# A nanobody against serine acetyltransferase, mutant by mutant

The target is serine acetyltransferase from Curtobacterium.

Target sequence: MTGIDIPRTVEIGPRLMIHHFGGIIIHPQAQIGADCVLRHGVTIGERREGGGVPIIEDNVTFGAYAQVFGPIRVGSGATLAAMAVVIDDVAPGTTVIGAPAKPTGRRDA

Starting nanobody, numbered sequentially along the chain: QVQLVESGGGLVQAGDSLRLSCAASGLTSSLFIMGWFRQAPGREREFVASINWDDGSTYGTDSVKGRFAISRDNAKNTMYLQMNSLKPEDTAVYYCAAVVLGESGDVPDYWGQGTQVTVSS

Predicted complex (target, then binder):
């Protein structure tokens, strides 16, 4: 086993970077933009069966074991910290942490 | 020099309870979240439960809800996993992990070396 389960139906933008293989699970209906970075243990999937799946925009960085569930949008340039459980939309350019994930104190401006 | 040390693993019978501990040391920054993961032989490491360090709120995977409870001692920078009604399928090496806020707003993560839990039928 390679430890990566990315179905062929997943729409993935160019230049996806996977730092370490193992435990990556992506729902077949998920969409992933360009220039995203995944670490091991990341899950992108449904929150409830049949309830829809995430749309990941460009340049999103996933920390190890980030869990992203449900019909949400993760904005361009977001950083999902390790172990984040992301169940709400993430604004572009923000860093979110925790379970459920919330923005940290870092701000652009 | 952040280090996470798990302890409390062992061999138990199905139906027994076990409590794991994970102590964080060498912190120069604040903890934001700690979590437990497990890896059975031949399987990928999987998420078990996590706890937010600021308010103590928790999240756990469905497979262990009702049986495992995560908690913390904020003063000791120590996280616990109380495992009840253990099943042979809970057999794994259990790892703790922590995320801190780094300088410039990065969020570095740290991982322990694991403690074995074996549940015989």
């Amino acid at each position: 086993m390679t430890g990566i389960d990315i179905p062929r139906t997943v729409e993935i933008g160019p230049r996806l970077m996977i730092h370490h293989f193992g435990g990556i699970i992506i729902h077949p209906q998920a969409q992933i933009g360009a220039d995203c970075v995944l670490r091991h243990g990341v899950t992108i999937g449904e929150r409830r069966e049949g309830g829809g799946v995430p749309i990941i925009e460009d340049n999103v960085t996933f920390g190890a074991y980030a869990q992203v569930f449900g019909p949400i949008r993760v904005g361009s340039g977001a950083t999902l910290a390790a172990m984040a459980v992301v169940i709400d939309d993430v604004a572009p350019g923000t860093t979110v942490i925790g379970a459920p994930a919330k923005p940290t104190g870092r701000r652009d401006a | 020099q952040v280090q996470l040390v798990e302890s409390g693993g062992g061999l138990v019978q199905a139906g027994d309870s076990l409590r794991l501990s994970c102590a964080a040391s060498g912190l120069t920054s604040s903890l934001f979240i700690m979590g437990w993961f497990r890896q059975a032989p031949g399987r990928e490491r999987e998420f078990v439960a996590s706890i937010n360090w600021d308010d103590g709120s928790t999240y756990g995977t469905d497979s262990v809800k009702g049986r495992f409870a995560i908690s913390r001692d904020n003063a000791k920078n120590t996280m616990y996993l109380q495992m009840n009604s253990l099943k042979p399928e809970d057999t794994a090496v259990y790892y703790c992990a922590a995320v801190v806020l780094g300088e410039s707003g990065d969020v570095p993560d740290y991982w322990g070396q694991g403690t074995q839990v074996t549940v015989s039928s």

All structures here are computed, and every change in binding reflects how a structure prediction model rates the interface, not a measurement.

## CDR1 and CDR3

What happens when the binder takes L31I in CDR1 together with D109P in CDR3? The mutant is predicted to bind better. Asp109 forms a salt bridge with the target's Arg39 and touches its Ala82, whereas proline lies against the target's Tyr65 and Met83, and the binder's Asp106 now reaches Arg39. Position 31 makes no lasting contact either way. A nonpolar ring plausibly suits these aromatic and greasy neighbours, though the two mutations are not separated. Both enter the running best.

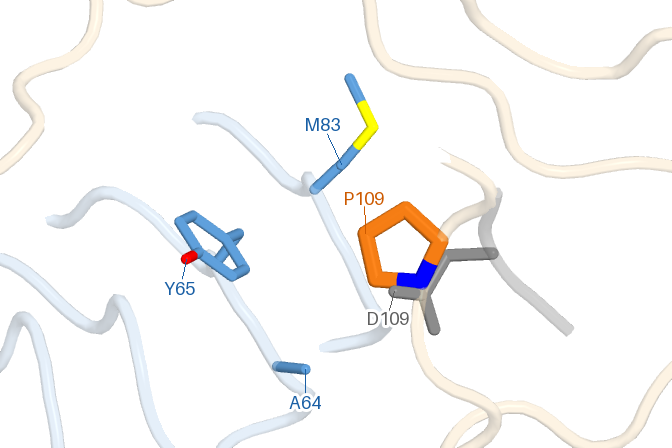
D109P beside the target's Ala64, Tyr65 and Met83, with the old binder laid onto the new pose, the old side chain gray, the new one orange and target residues blue. In every panel, a dashed line is a polar contact in that particular model; only those that persist from model to model count as bonds in the text.

How does M34K/P108H, in the same two loops, fare? It ranks far worse and is dropped. In the running best, Met34 grazes the target's Met83 and Pro108 rests on its His40. The mutant cannot be placed with confidence, so its contacts are unknown. Position 34 usually points into a nanobody's core, where lysine would be costly, and losing proline may loosen CDR3.

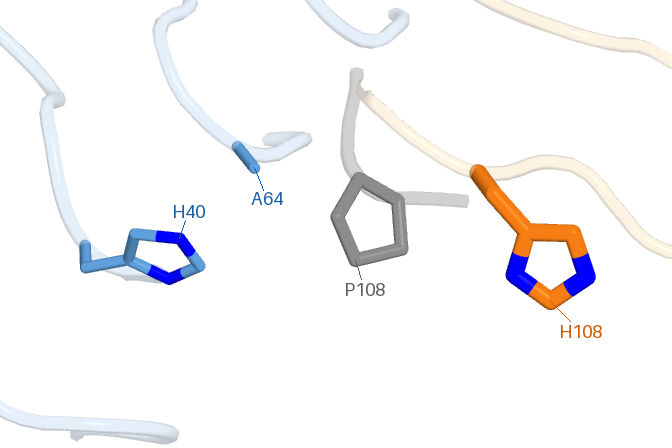
P108H near the target's His40 and Ala64, with the mutant laid onto the earlier pose.

What about I33V, which shortens a CDR1 side chain by one carbon? This ranks better and is carried forward. Isoleucine touches the target's Met83 and Gly98; valine keeps only Met83. Meanwhile the binder's Ser50 gains packing and a backbone hydrogen bond with the target's Ala99, and the binder's Asn52 settles against Gly98. The smaller side chain seems to let CDR2 come closer.

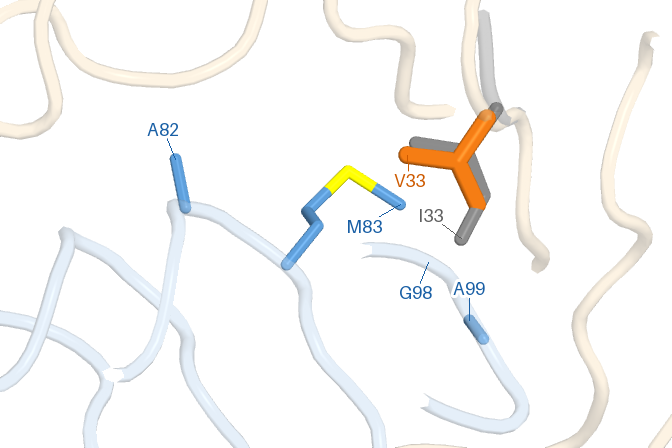
I33V among the target's Ala82, Met83, Gly98 and Ala99.

## Around the three loops

Suppose aspartates in CDR2 and CDR3 are replaced, as D55P/D106Y: what follows? Predicted binding is far worse, so both aspartates stay. The binder's Asp55 pairs with the target's Lys102, and its Asp106 with the target's Arg39. No reliable pose emerges for the mutant, but neither new residue is charged, so the loss of two salt bridges is a likely cause.

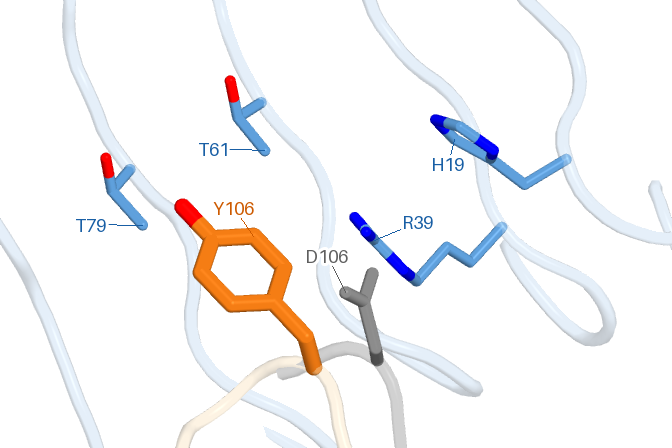
D106Y with the target's His19, Arg39, Thr61 and Thr79.

Where does F32L/S104D, in CDR1 and CDR3, land? It ranks better and becomes the running best. Phe32 leans on the target's Ile97 and Gly98, while leucine keeps just Ile97, and the binder's framework Phe37 gains contact with the target's Met83. Neither residue at 104 touches the target steadily. A slimmer side chain at 32 may improve the seating, but an indirect effect of Asp104 cannot be excluded.

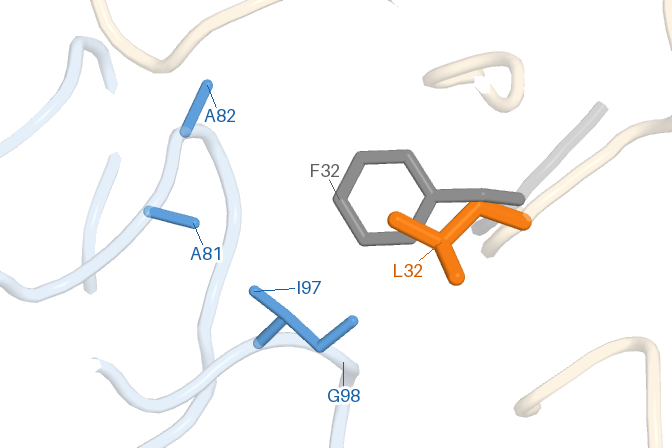
F32L beside the target's Ala81, Ala82, Ile97 and Gly98.

What if S57R in CDR2 accompanies D106Y? The pair is predicted to bind far worse and is set aside. Ser57 only brushes the target's Ala99, Pro100 and Lys102. Arginine hydrogen-bonds to the Pro100 backbone, but brings its positive charge up against Lys102. Tyr106 lies on the target's Arg39 and Thr61, without the salt bridge. The binder's Glu44 gains a hydrogen bond to the target's Gly23 backbone, yet Leu32 loses the target's Ile97, and Val33's packing and Ser50's hydrogen bond with Ala99 vanish. The new contacts apparently cannot repay poorer charge matching and a disturbed fit.

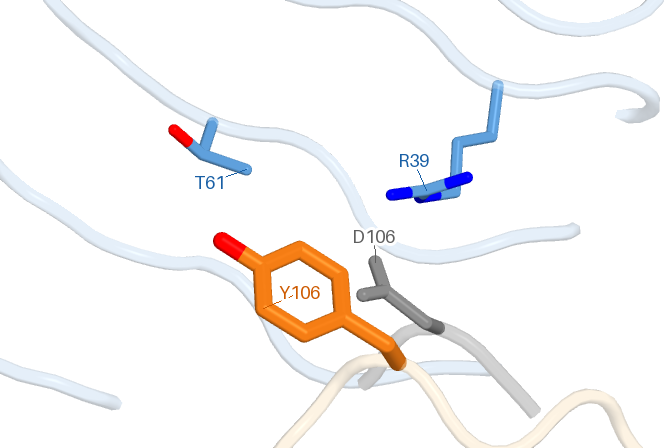
D106Y against the target's Arg39 and Thr61.

How do glutamines in CDR2 and CDR3, D55Q/A98Q, compare? They rank far worse and are not kept. Gln55 gives up the salt bridge to the target's Lys102 and finds no steady partner, while binder position 98 skims the target's Met83 before and after. The binder's Glu44 gains hydrogen bonds to the backbone of the target's Gly3 and Gly23, but Val33 leaves the target's Met83 and Ala99, and Ser50 loses its hydrogen bond. This suggests a shifted binder, through lost charge, added bulk or both.

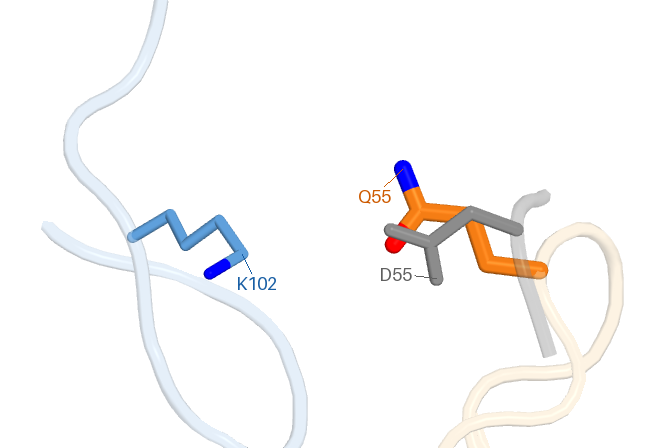
D55Q and the target's Lys102.

What does P108S do on its own in CDR3? It is predicted to bind far worse, with no dependable pose, and proline stays. In the running best, Pro108 has only glancing contact with the target's His40 and Ala64, which hardly explains so large a drop. Proline restricts the backbone, so it may hold the loop in shape for its neighbours Asp106 and Pro109.

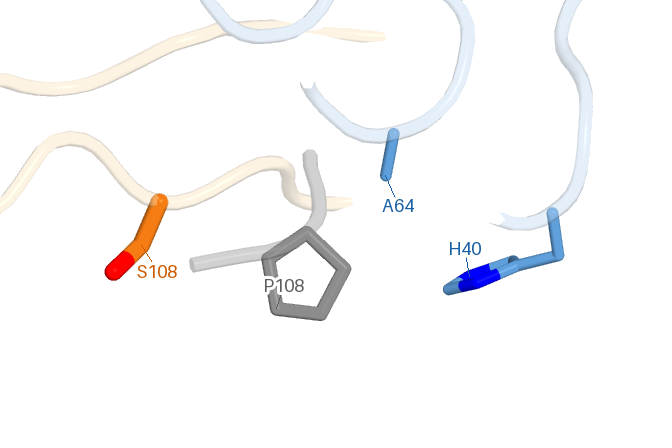
P108S near the target's His40 and Ala64, with the mutant superimposed on the earlier pose.

And Y59N in CDR2, combined with D106Y? This mutant ranks far worse and is discarded. The binder's Tyr59 spreads across the target's Arg47, Phe69, Val85, Ile87 and Pro100, a largely hydrophobic patch that a small polar asparagine would probably cover poorly. The mutant's placement is uncertain. Every mutant carrying D106Y has fallen sharply, but always with a second mutation, so its share is unknown.

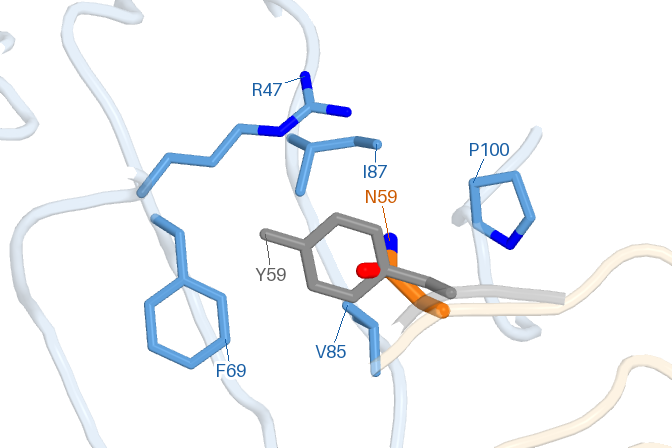
Y59N with the target's Arg47, Phe69, Val85, Ile87 and Pro100.

## Facing the target's Met83 and Lys102

What comes of G35D, at the end of CDR1? Predicted binding becomes far worse, and glycine is retained. Gly35 sits just within reach of the target's Met83. The mutant yields no trustworthy pose, but aspartate presumably adds both bulk and a poorly solvated charge beside a hydrophobic side chain. A faint contact need not mean spare room.

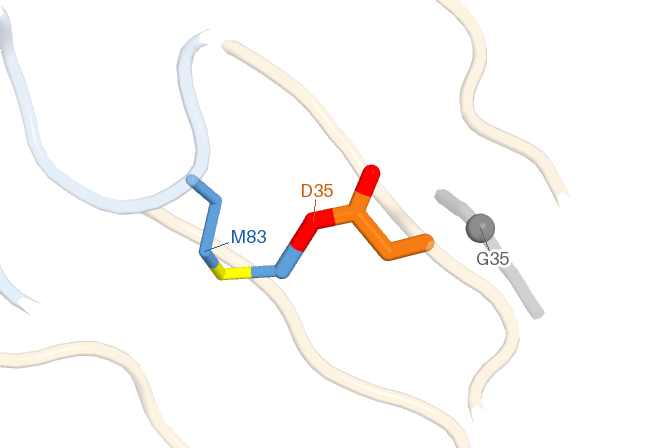
G35D next to the target's Met83.

How does the CDR2 pair D55S/T58I rank? Far worse, leaving the running best unchanged. Serine cannot replace Asp55's ionic pairing with the target's Lys102, and Thr58 has only marginal contact with the target's Pro100. The mutant is not confidently docked. All three replacements of Asp55 remove its charge and accompany large drops, which points to the salt bridge without isolating it.

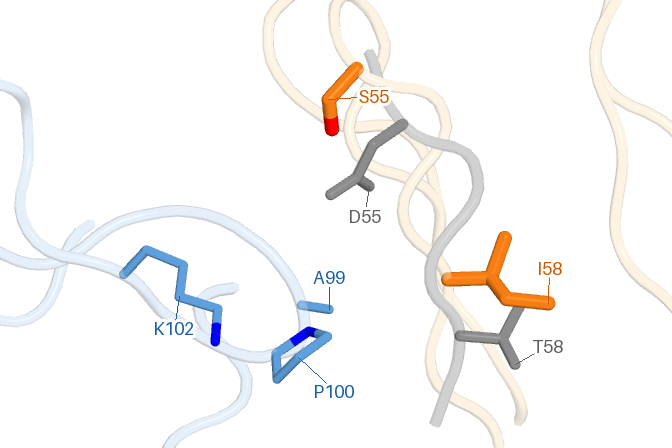
D55S/T58I beside the target's Ala99, Pro100 and Lys102.

What would you expect from D54E/Y59D, also in CDR2? It is predicted to bind far worse and is not adopted. The binder's Asp54 makes another salt bridge to the target's Lys102, and glutamate keeps that charge on a longer arm. Aspartate at 59 is the harsher change, replacing an aromatic ring over mostly nonpolar surface. That makes it the likelier cause, though there is no reliable pose to check.

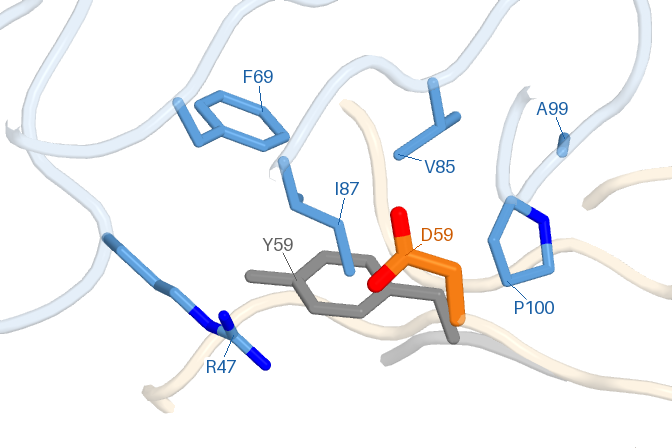
Y59D, with the mutant laid onto the earlier pose, among the target's Arg47, Phe69, Val85, Ile87, Ala99 and Pro100.

What happens with P109G alone in CDR3? The mutant ranks far worse, so Pro109 remains. Glycine loses proline's hold on the target's Tyr65 and Met83. The binder also loses Asp106's salt bridge, Phe47's contact with the target's Phe69, and Ser50's packing on its Ala99. New contacts from the binder's Glu44 to the target's Gly23, and from the binder's Arg45 to Tyr65, do not make up for this. Proline probably supplies both a packing surface and stiffness.

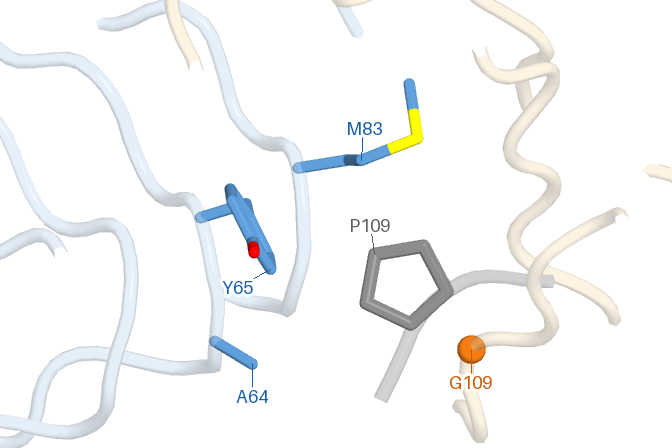
P109G with the target's Ala64, Tyr65 and Met83.

What if isoleucine returns to CDR1 and another enters CDR2, as V33I/T58I? The result ranks far worse and is dropped. Ile33 adds the target's Gly98 to valine's current partners, Met83 and Ala99, while position 58 still just grazes the target's Pro100. However, the binder's Phe37 loses Met83, and Ser50 loses both its packing and its hydrogen bond with Ala99. This mirrors I33V and supports the idea that extra bulk at 33 holds CDR2 away, although T58I may contribute.

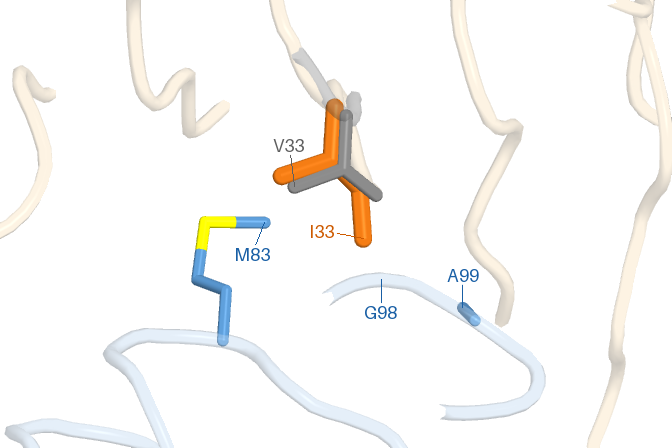
V33I against the target's Met83, Gly98 and Ala99.

Where does S57H/Y59D leave CDR2? With far worse predicted binding, so neither mutation is kept. Histidine enlarges a residue that lightly meets the target's Ala99, Pro100 and Lys102, and aspartate again removes Tyr59's broad ring. No pose is secure enough to interpret. Each mutant lacking Tyr59 has fallen steeply, consistent with an anchoring role, though none changes it alone.

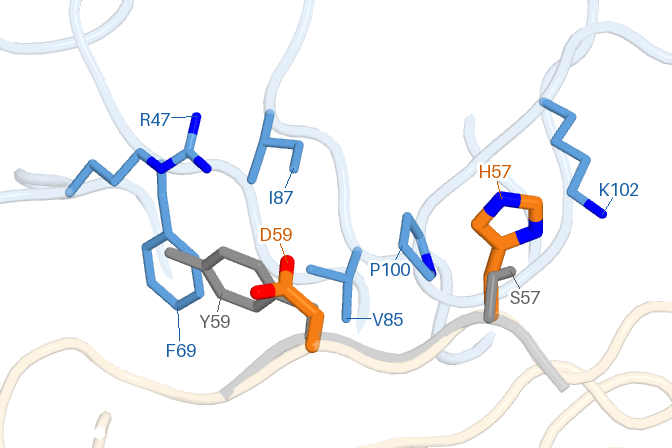
S57H/Y59D, with the mutant laid onto the earlier pose, near the target's Arg47, Phe69, Val85, Ile87, Pro100 and Lys102.

How does A97I, a larger hydrophobic residue at the base of CDR3, fare? It ranks worse, and alanine stays. The binder's Ala97 touches the target's Met83, and isoleucine reaches the target's Tyr65 as well. In exchange, the binder's Val99 loses the target's Ala82, and Pro109 loses Met83. The added bulk appears to displace neighbours that already fit.

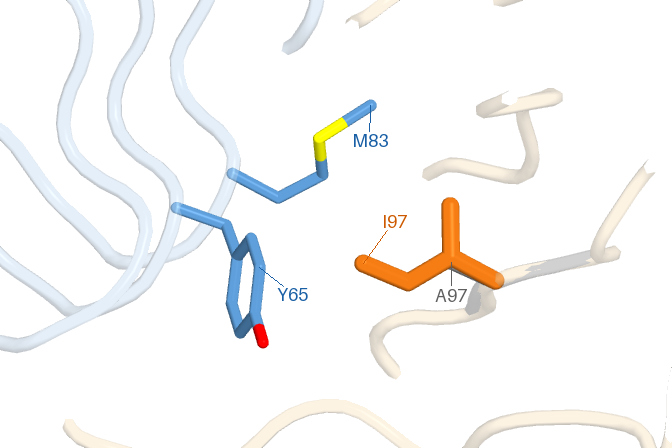
A97I beside the target's Tyr65 and Met83.

And what of valine there, with a CDR2 mutation, in N52D/A97V? This is predicted to bind far worse and is rejected. The binder's Asn52 nestles against the target's Gly98 and Ala99 and hydrogen-bonds to the backbone of Ala99 and Pro100. Aspartate has a similar shape but lacks the amide's hydrogen-bond donor, while valine may crowd the site at the target's Met83. Without a confident structure, either explanation remains open.

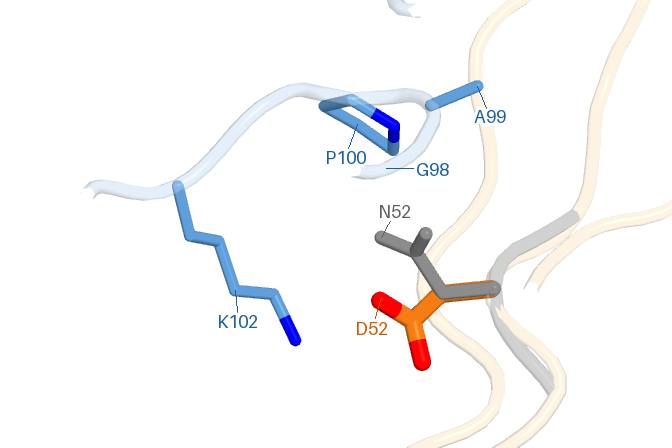
N52D, with the mutant laid onto the earlier pose, beside the target's Gly98, Ala99, Pro100 and Lys102.

## The whole interface

The best design overall carries L31I/F32L/I33V/S104D/D109P. It ranks far better than the starting nanobody, and its interface is predicted with moderate confidence.

Final sequence: QVQLVESGGGLVQAGDSLRLSCAASGLTSSILVMGWFRQAPGREREFVASINWDDGSTYGTDSVKGRFAISRDNAKNTMYLQMNSLKPEDTAVYYCAAVVLGEDGDVPPYWGQGTQVTVSS

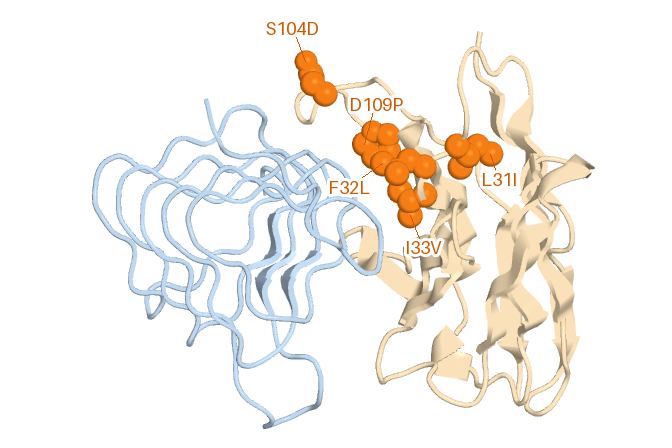
The final complex, with the target pale blue, the binder pale orange and side chains that differ from the start as orange spheres.

So what does this target want from a binder? The predictions favor closely fitted nonpolar side chains around its Met83 and Tyr65. The binder's Val33, Ala97 and Val99 meet Met83, Trp111 meets Tyr65, and Phe37 and Pro109 meet both, while Leu32 covers the target's Ile97 nearby. Over the target's Phe69 and Val85, the favored design places two aromatic rings, Phe47 and Tyr59.

Among the polar contacts, the predictions favor small neutral hydrogen-bonding residues, the binder's Ser50 and Asn52, along the target's backbone at Ala99 and Pro100. They also favor acids opposite its basic residues: Asp54 and Asp55 for Lys102, and Asp106 for Arg39. The evidence for these acids, and for Asn52 and Tyr59, comes from paired mutations.

Single mutations argue most directly for valine over isoleucine at binder position 33, alanine over isoleucine at 97, no aspartate at 35, and keeping the prolines at 108 and 109. A positive charge facing the target's Lys102 also looks best avoided. Above all, the predictions favor side chains that leave room for their neighbours to pack, since a residue that gains a contact can cost the interface others.